Q: The target is a copper chaperone from Chitinophagia: MFFSASVFAQKSEEIKVWGNCGMCKKTIEAAALKGGAKVATWNKDTKMLAVEFKEKKTDLQKIQASIANAGYDTQDIAASSDAYGKLPECCQYARKESDKK

The starting design is an 87-residue minibinder: HFLLLKRIIREHHEIIKIIRKSMKGLSFEEKMFIAEALRAISKILEEIVEENISSPEEQEMLLEMVEENEDAVPQMKIEILEEELNQ

Folding the sequences together gives this model.
Amino acid sequence: MFFSASVFAQKSEEIKVWGNCGMCKKTIEAAALKGGAKVATWNKDTKMLAVEFKEKKTDLQKIQASIANAGYDTQDIAASSDAYGKLPECCQYARKESDKK
Amino acid sequence: HFLLLKRIIREHHEIIKIIRKSMKGLSFEEKMFIAEALRAISKILEEIVEENISSPEEQEMLLEMVEENEDAVPQMKIEILEEELNQ
């Protein structure tokens, strides 16, 4: 364990975030930043969110929780039905659980 | 190098504050580009500090100042994104 790695370590990760449009992109990215990401870039075609963050300040669970609270399913945390239902109709993507029905 | 870099990092902080107040009238894409450019400058300053400051105490102080500048950029981006969503 080295001091410099612990104090200023930054991670780059990709996670899947459901969504369908450019308005989703802006909301997803804002939620990721509010969850502590330094950089957040969501690709609507691949559904992958690229995030950079400092481990000492946040983690992927907190980032995904923030996104889910905004109404967007993530690979590890699903949005509540209430949060999803509050999205504008144009942003109501096919939920990850709905593929099973 | 310590006193010079400390002044440069402090001046970058002041430039960020000025730009943050001065972006009204720019497009969403222009605002996001400026925010990313400010982040890029902070990362360059971080590298310069790491390469030129050998004292652990001085390096830590300067890197904390750089981190404060870096942390302003996510806040700028949140504001820009939410402004666009609310039009």
């Amino acid at each position: 364990m080295f001091f410099s790695a612990s104090v200023f370590a930054q991670k780059s990760e990709e996670i899947k975030v459901w969504g369908n449009c450019g308005m989703c992109k802006k909301t997803i990215e804002a939620a990721a930043l509010k969850g502590g990401a330094k950089v957040a870039t969501w690709n609507k075609d691949t559904k992958m969110l690229a995030v950079e963050f400092k481990e000492k300040k946040t983690d992927l669970q907190k980032i995904q929780a923030s996104i889910a609270n905004a109404g967007y399913d993530t690979q590890d945390i699903a949005a509540s039905s209430d949060a999803y239902g509050k999205l504008p109709e144009c942003c109501q993507y096919a939920r990850k659980e709905s593929d099973k029905k | 190098h310590f006193l010079l870099l400390k002044r440069i990092i402090r001046e970058h902080h002041e430039i960020i504050k000025i730009i943050r107040k001065s972006m009204k009238g720019l497009s969403f894409e222009e605002k996001m580009f400026i925010a990313e450019a400010l982040r890029a400058i902070s990362k360059i300053l971080e590298e310069i500090v790491e390469e030129n400051i050998s004292s652990p105490e001085e390096q830590e102080m300067l890197l904390e100042m750089v981190e404060e500048n870096e942390d302003a950029v996510p806040q700028m981006k949140i504001e820009i994104l939410e402004e666009e969503l609310n039009q």

How does it sit on the target?

A: All structures and binding outcomes here are computed, not measured. The binder's third helix makes most of the contacts. Its Ile78, Leu81 and Leu85 lie along a target helix, between Met23 and Lys34, while Glu67, Asp71 and Glu82 pair with target lysines. From the binder's second helix, Phe28 meets target Lys26, and Arg39 reaches Val39 and Glu52 on the target's strands.

Q: What does Glu64Leu+Glu67Lys do?

A: Computed binding goes down sharply. Position 64 has no steady contact before or after, while 67 loses its salt bridge to target Lys57. Placing a positive charge near lysines is the likely problem, though the two replacements aren't separated.

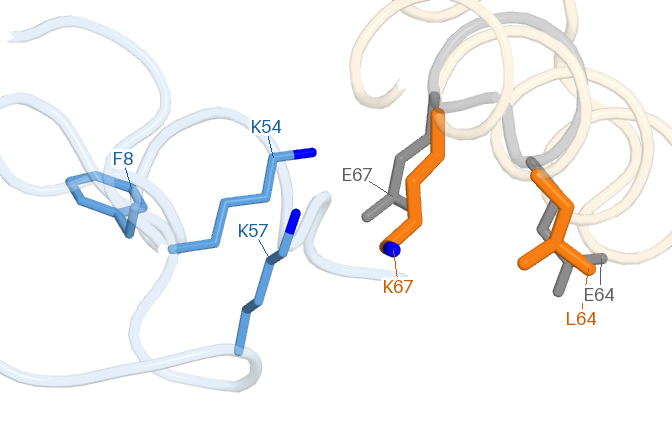
Glu64Leu+Glu67Lys near target Phe8, Lys54 and Lys57, with old side chains gray, new ones orange and target residues blue. Dashes in these pictures mark polar contacts in a single prediction; the text counts only contacts that most of the models share.

Q: And Glu67Asp?

A: Predicted affinity is higher. Glutamate pairs only with target Lys57, whereas aspartate pairs with Lys38, Lys54 and Lys57. The shorter side chain seems to hold its charge where all three can share it. This variant becomes the parent.

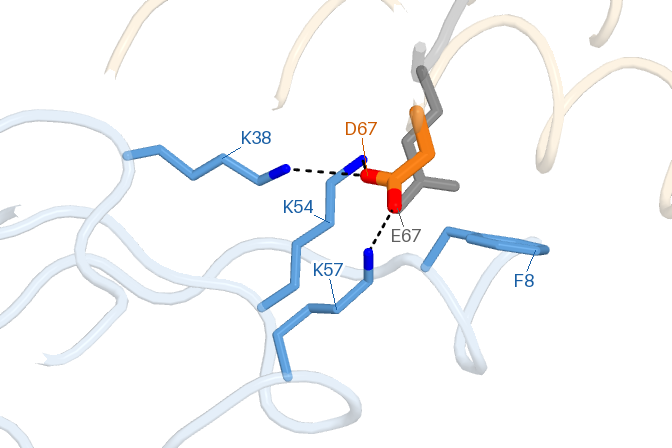
Glu67Asp with target Phe8, Lys38, Lys54 and Lys57.

Q: What about Arg39Tyr+Glu84Asp?

A: The pair is predicted to stabilize the complex. Tyr39 gives up arginine's salt bridge to target Glu52, but keeps the Val39 contact, rests against Lys38 and hydrogen-bonds to Gln10. Asp84 turns a simple contact with target Lys26 into a salt bridge. Either or both could be responsible, and both join Asp67 in the new parent.

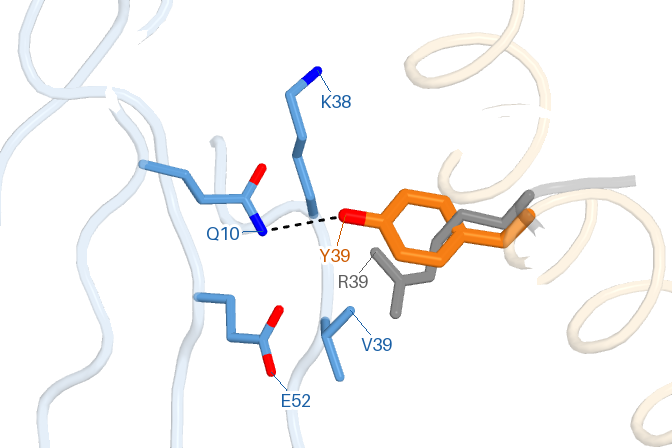
Arg39Tyr with target Gln10, Lys38, Val39 and Glu52.

Q: How does Tyr39Ser fare?

A: The modelled interaction gets much weaker. Serine makes no steady target contact, and binder Lys43 also loses a hydrogen bond to target Gln10. A hydroxyl apparently does little without the ring that provides reach and packing surface.

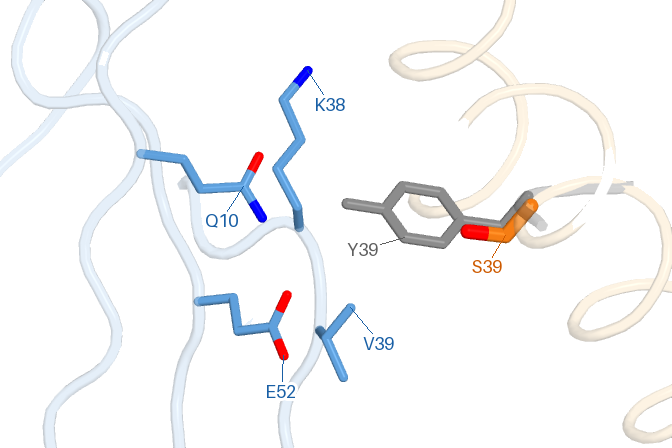
Tyr39Ser with target Gln10, Lys38, Val39 and Glu52.

Q: What happens with Leu81Phe, on the third helix?

A: It is expected to reduce affinity. Phenylalanine keeps leucine's contacts with target Lys26, Glu29 and Ala30 and adds Leu33. The contacts don't explain the loss; the rigid ring may simply fit less comfortably.

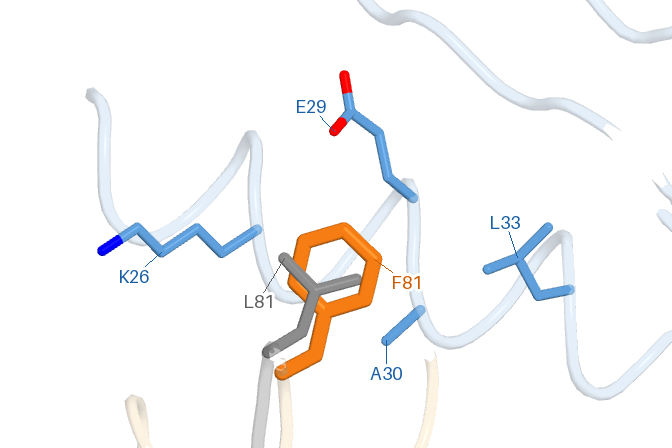
Leu81Phe with target Lys26, Glu29, Ala30 and Leu33.

Q: And Phe28Trp, on the second?

A: Predicted affinity is far lower. Phenylalanine lies against target Lys26, but tryptophan only grazes it. Binder Pro74 gains a contact with target Leu33, suggesting that the larger ring shifts how the binder sits.

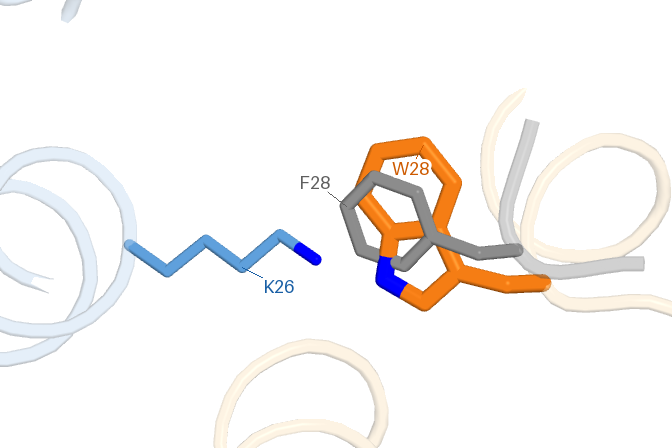
Phe28Trp with target Lys26.

Q: What does Ile78Leu change?

A: Computed binding goes down. Leucine keeps target Lys34 but trades Leu33 for Ala30, and binder Lys77 loses its own contact with Leu33. The side chains are the same size, so branching probably decides how well Leu33 is covered.

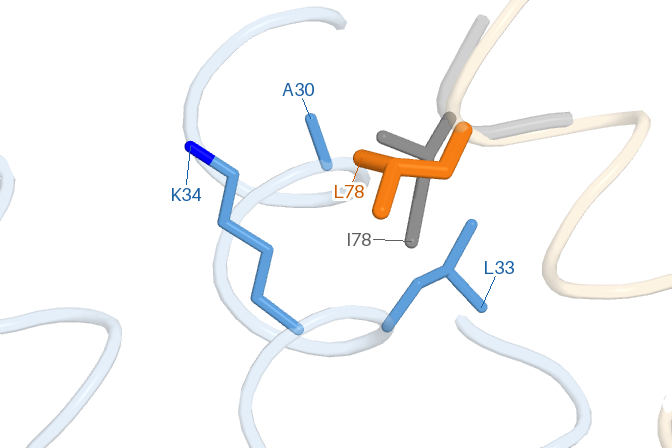
Ile78Leu with target Ala30, Leu33 and Lys34.

Q: What about Tyr39Lys?

A: It is predicted to destabilize the complex greatly. Of tyrosine's contacts, only a faint one with target Val39 remains, and binder Lys43 again lets go of Gln10. A flexible chain seems a poor substitute for the ring, and target Lys38 may repel its charge.

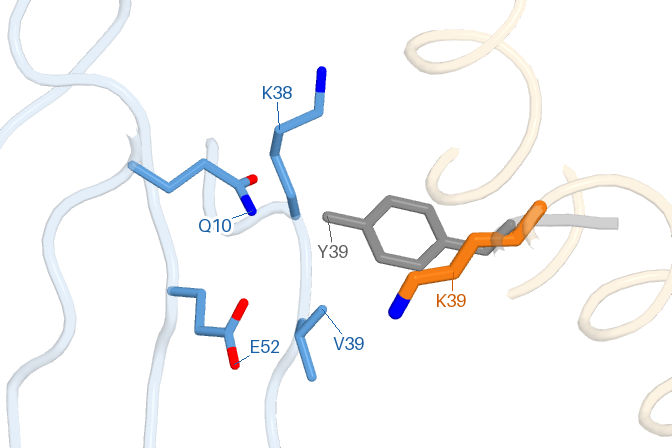
Tyr39Lys with target Gln10, Lys38, Val39 and Glu52.

Q: How does Glu82Ala+Leu85Phe compare with the parent?

A: Its modelled interaction is much weaker. Alanine cannot form the salt bridge to target Lys34. Leu85 nestles against target Met23, Lys26 and Thr27, whereas phenylalanine just brushes Thr27. Either loss could account for the result.

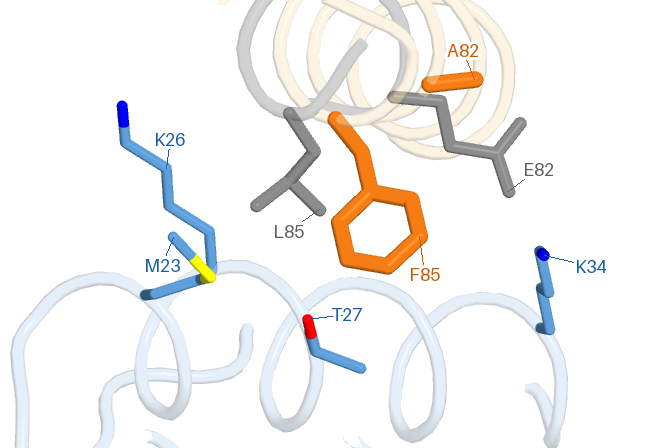
Glu82Ala+Leu85Phe with target Met23, Lys26, Thr27 and Lys34.

Q: And Asp67Asn+Glu82Trp?

A: Predicted affinity is lower. Asparagine, like aspartate, touches target Phe8, but the salt bridges to the lysine cluster give way to a hydrogen bond with Lys38. Trp82 loses the bridge to target Lys34 and finds no steady partner. Both remove a negative charge facing lysine, so the blame can't be divided.

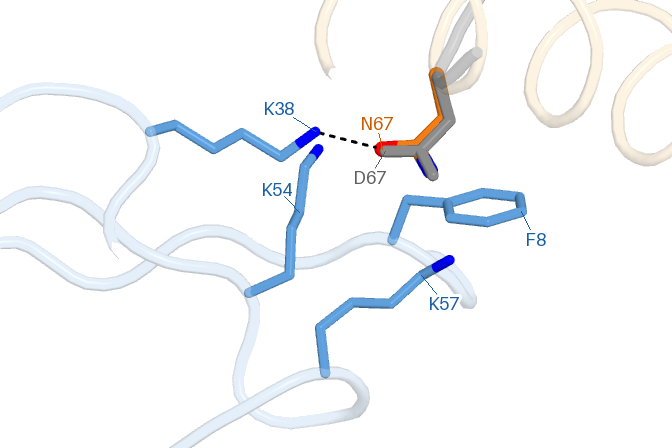
Asp67Asn with target Phe8, Lys38, Lys54 and Lys57.

Q: What is the result of Pro74Asp?

A: Computed binding drops steeply. Aspartate keeps proline's contact with target Lys38 and even adds a salt bridge to it, so the contacts offer no explanation. Proline may shape the helix usefully, or a charge may be costly to bury here.

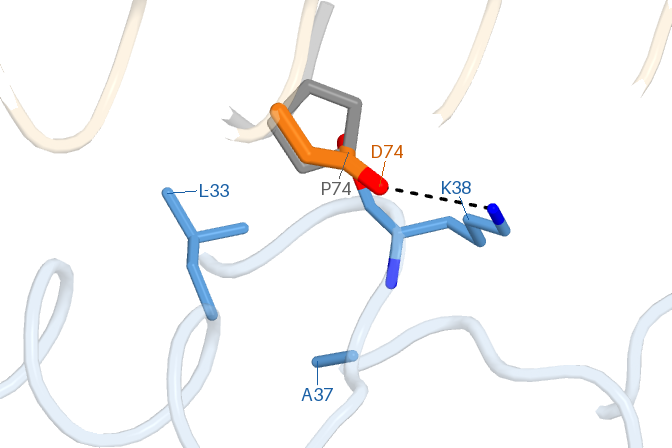
Pro74Asp with target Leu33, Ala37 and Lys38.

Q: What about Asp71Glu?

A: It is expected to reduce affinity. Both acids pair with target Lys38 and Lys57, so the partners don't reveal why. Glutamate's extra methylene may worsen the geometry or add flexibility that binding must restrain.

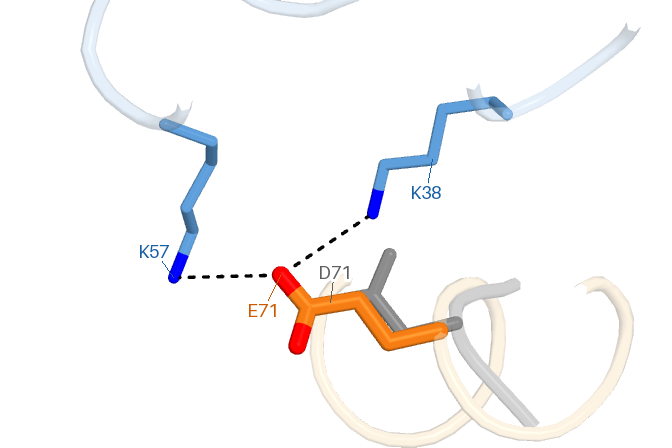
Asp71Glu with target Lys38 and Lys57.

Q: And Asp71Glu+Ile78Val?

A: The modelled interaction is weaker than the parent's. Glu71 keeps the same salt bridges, and valine, branched like isoleucine, still meets target Leu33 and Lys34. Since Asp71Glu alone lowers predicted affinity, valine's own effect is unclear.

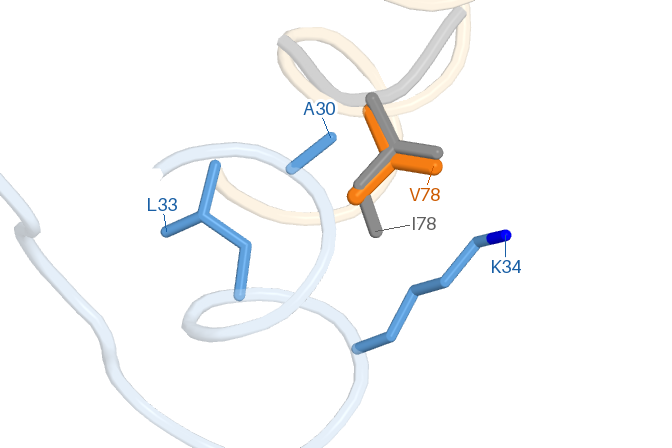
Ile78Val with target Ala30, Leu33 and Lys34.

Q: What does Glu64Asn+Asp71Leu do?

A: Predicted affinity falls a long way. Position 64 touches target Phe8 in both parent and variant. Leu71 still meets target Lys38 but cannot form salt bridges with it or Lys57. Binder Tyr39 also loses Lys38, and Lys43 loses Gln10. Removing the charge at 71 is the likelier cause, though it isn't isolated.

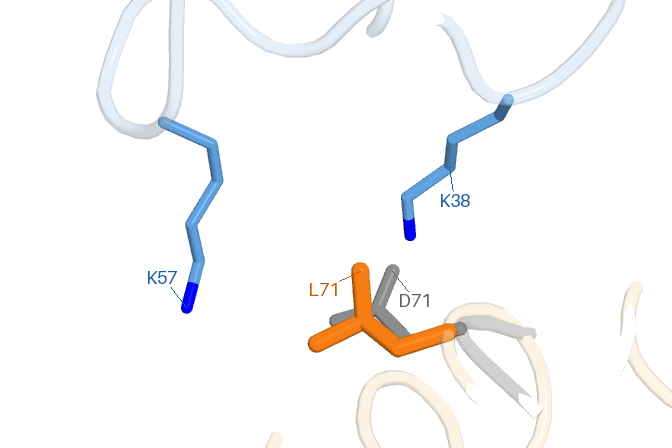
Asp71Leu with target Lys38 and Lys57.

Q: How does Leu81Gln+Asp84Gly fare?

A: The pair is predicted to destabilize the complex strongly. Glutamine stays against target Ala30 and hydrogen-bonds to its backbone, but leaves Lys26 and Glu29. Glycine loses the Lys26 salt bridge and may loosen the helix. Binder Leu85 also slips off Lys26, while Pro74 gains target Leu33. Together, the replacements seem to undo much of the hold on Lys26.

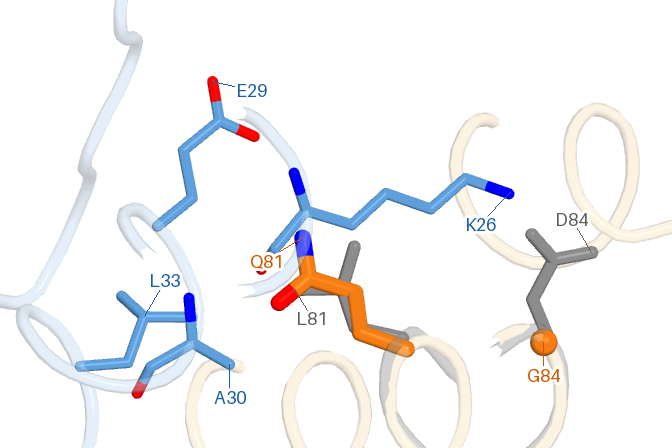
Leu81Gln+Asp84Gly with target Lys26, Glu29, Ala30 and Leu33.

Q: What happens with Tyr39Glu?

A: Computed binding goes down, though less than with serine or lysine. Glutamate only skims target Lys38 and Val39 and lacks the hydrogen bond to Gln10. Binder Lys43 switches from Gln10 to a salt bridge with target Glu52, which may partly offset the missing ring.

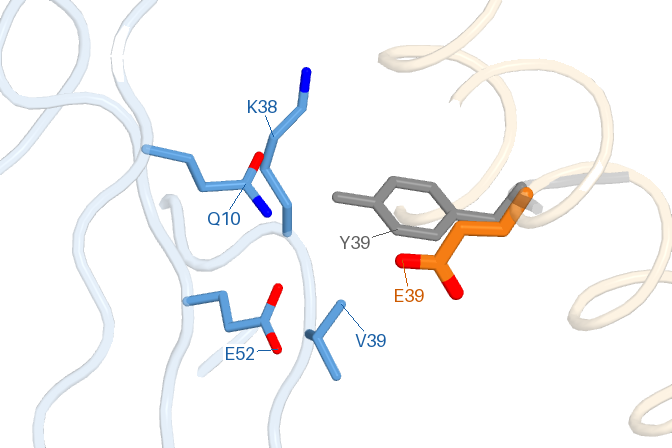
Tyr39Glu with target Gln10, Lys38, Val39 and Glu52.

Q: And Leu85Glu?

A: The modelled interaction gets weaker. Glutamate hydrogen-bonds to target Thr27 but gives up leucine's packing against Met23, Lys26 and Thr27. This spot seems to prefer a nonpolar side chain, even with a lysine nearby.

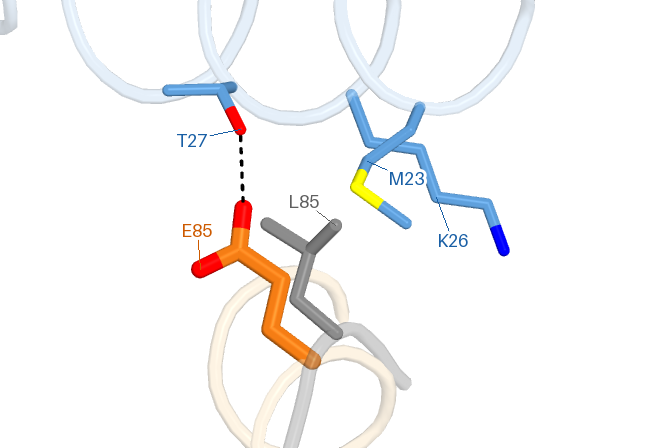
Leu85Glu with target Met23, Lys26 and Thr27.

Q: Which design comes out best overall?

A: The one carrying Arg39Tyr+Glu67Asp+Glu84Asp, with higher predicted affinity than the start and a confidently modelled interface.

Its sequence is: HFLLLKRIIREHHEIIKIIRKSMKGLSFEEKMFIAEALYAISKILEEIVEENISSPEEQEMLLEMVDENEDAVPQMKIEILEEDLNQ

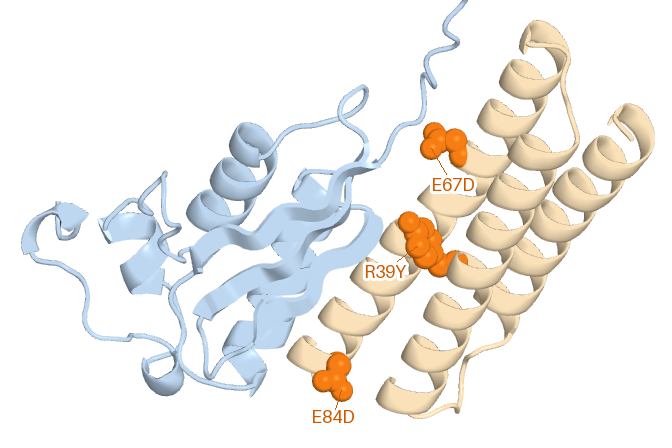
The whole final complex, with the target pale blue, the binder pale orange and the side chains that differ from the start as orange spheres.

Q: What does this target want from a binder?

A: The predictions favor acids facing its lysines, with well-fitted nonpolar side chains along its helix. Binder Asp67 and Asp71 serve the cluster of target Lys38, Lys54 and Lys57, and aspartate is preferred to glutamate at both. Glu82 pairs with target Lys34 and Asp84 with Lys26, although neither is changed alone.

Along the target helix, the models favor binder Phe28, Ile78, Leu81 and Leu85. By the target strands, they favor Pro74 against Lys38, and Tyr39, whose ring packs against Lys38 and Val39 while it hydrogen-bonds to Gln10.

They argue against larger rings at 28 and 81, leucine at 78, charge at 74 or 85, small or flexible substitutes for Tyr39, and probably any loss of the acids facing the lysines. A new salt bridge or hydrogen bond does not by itself raise predicted affinity; the side chain also has to suit its place.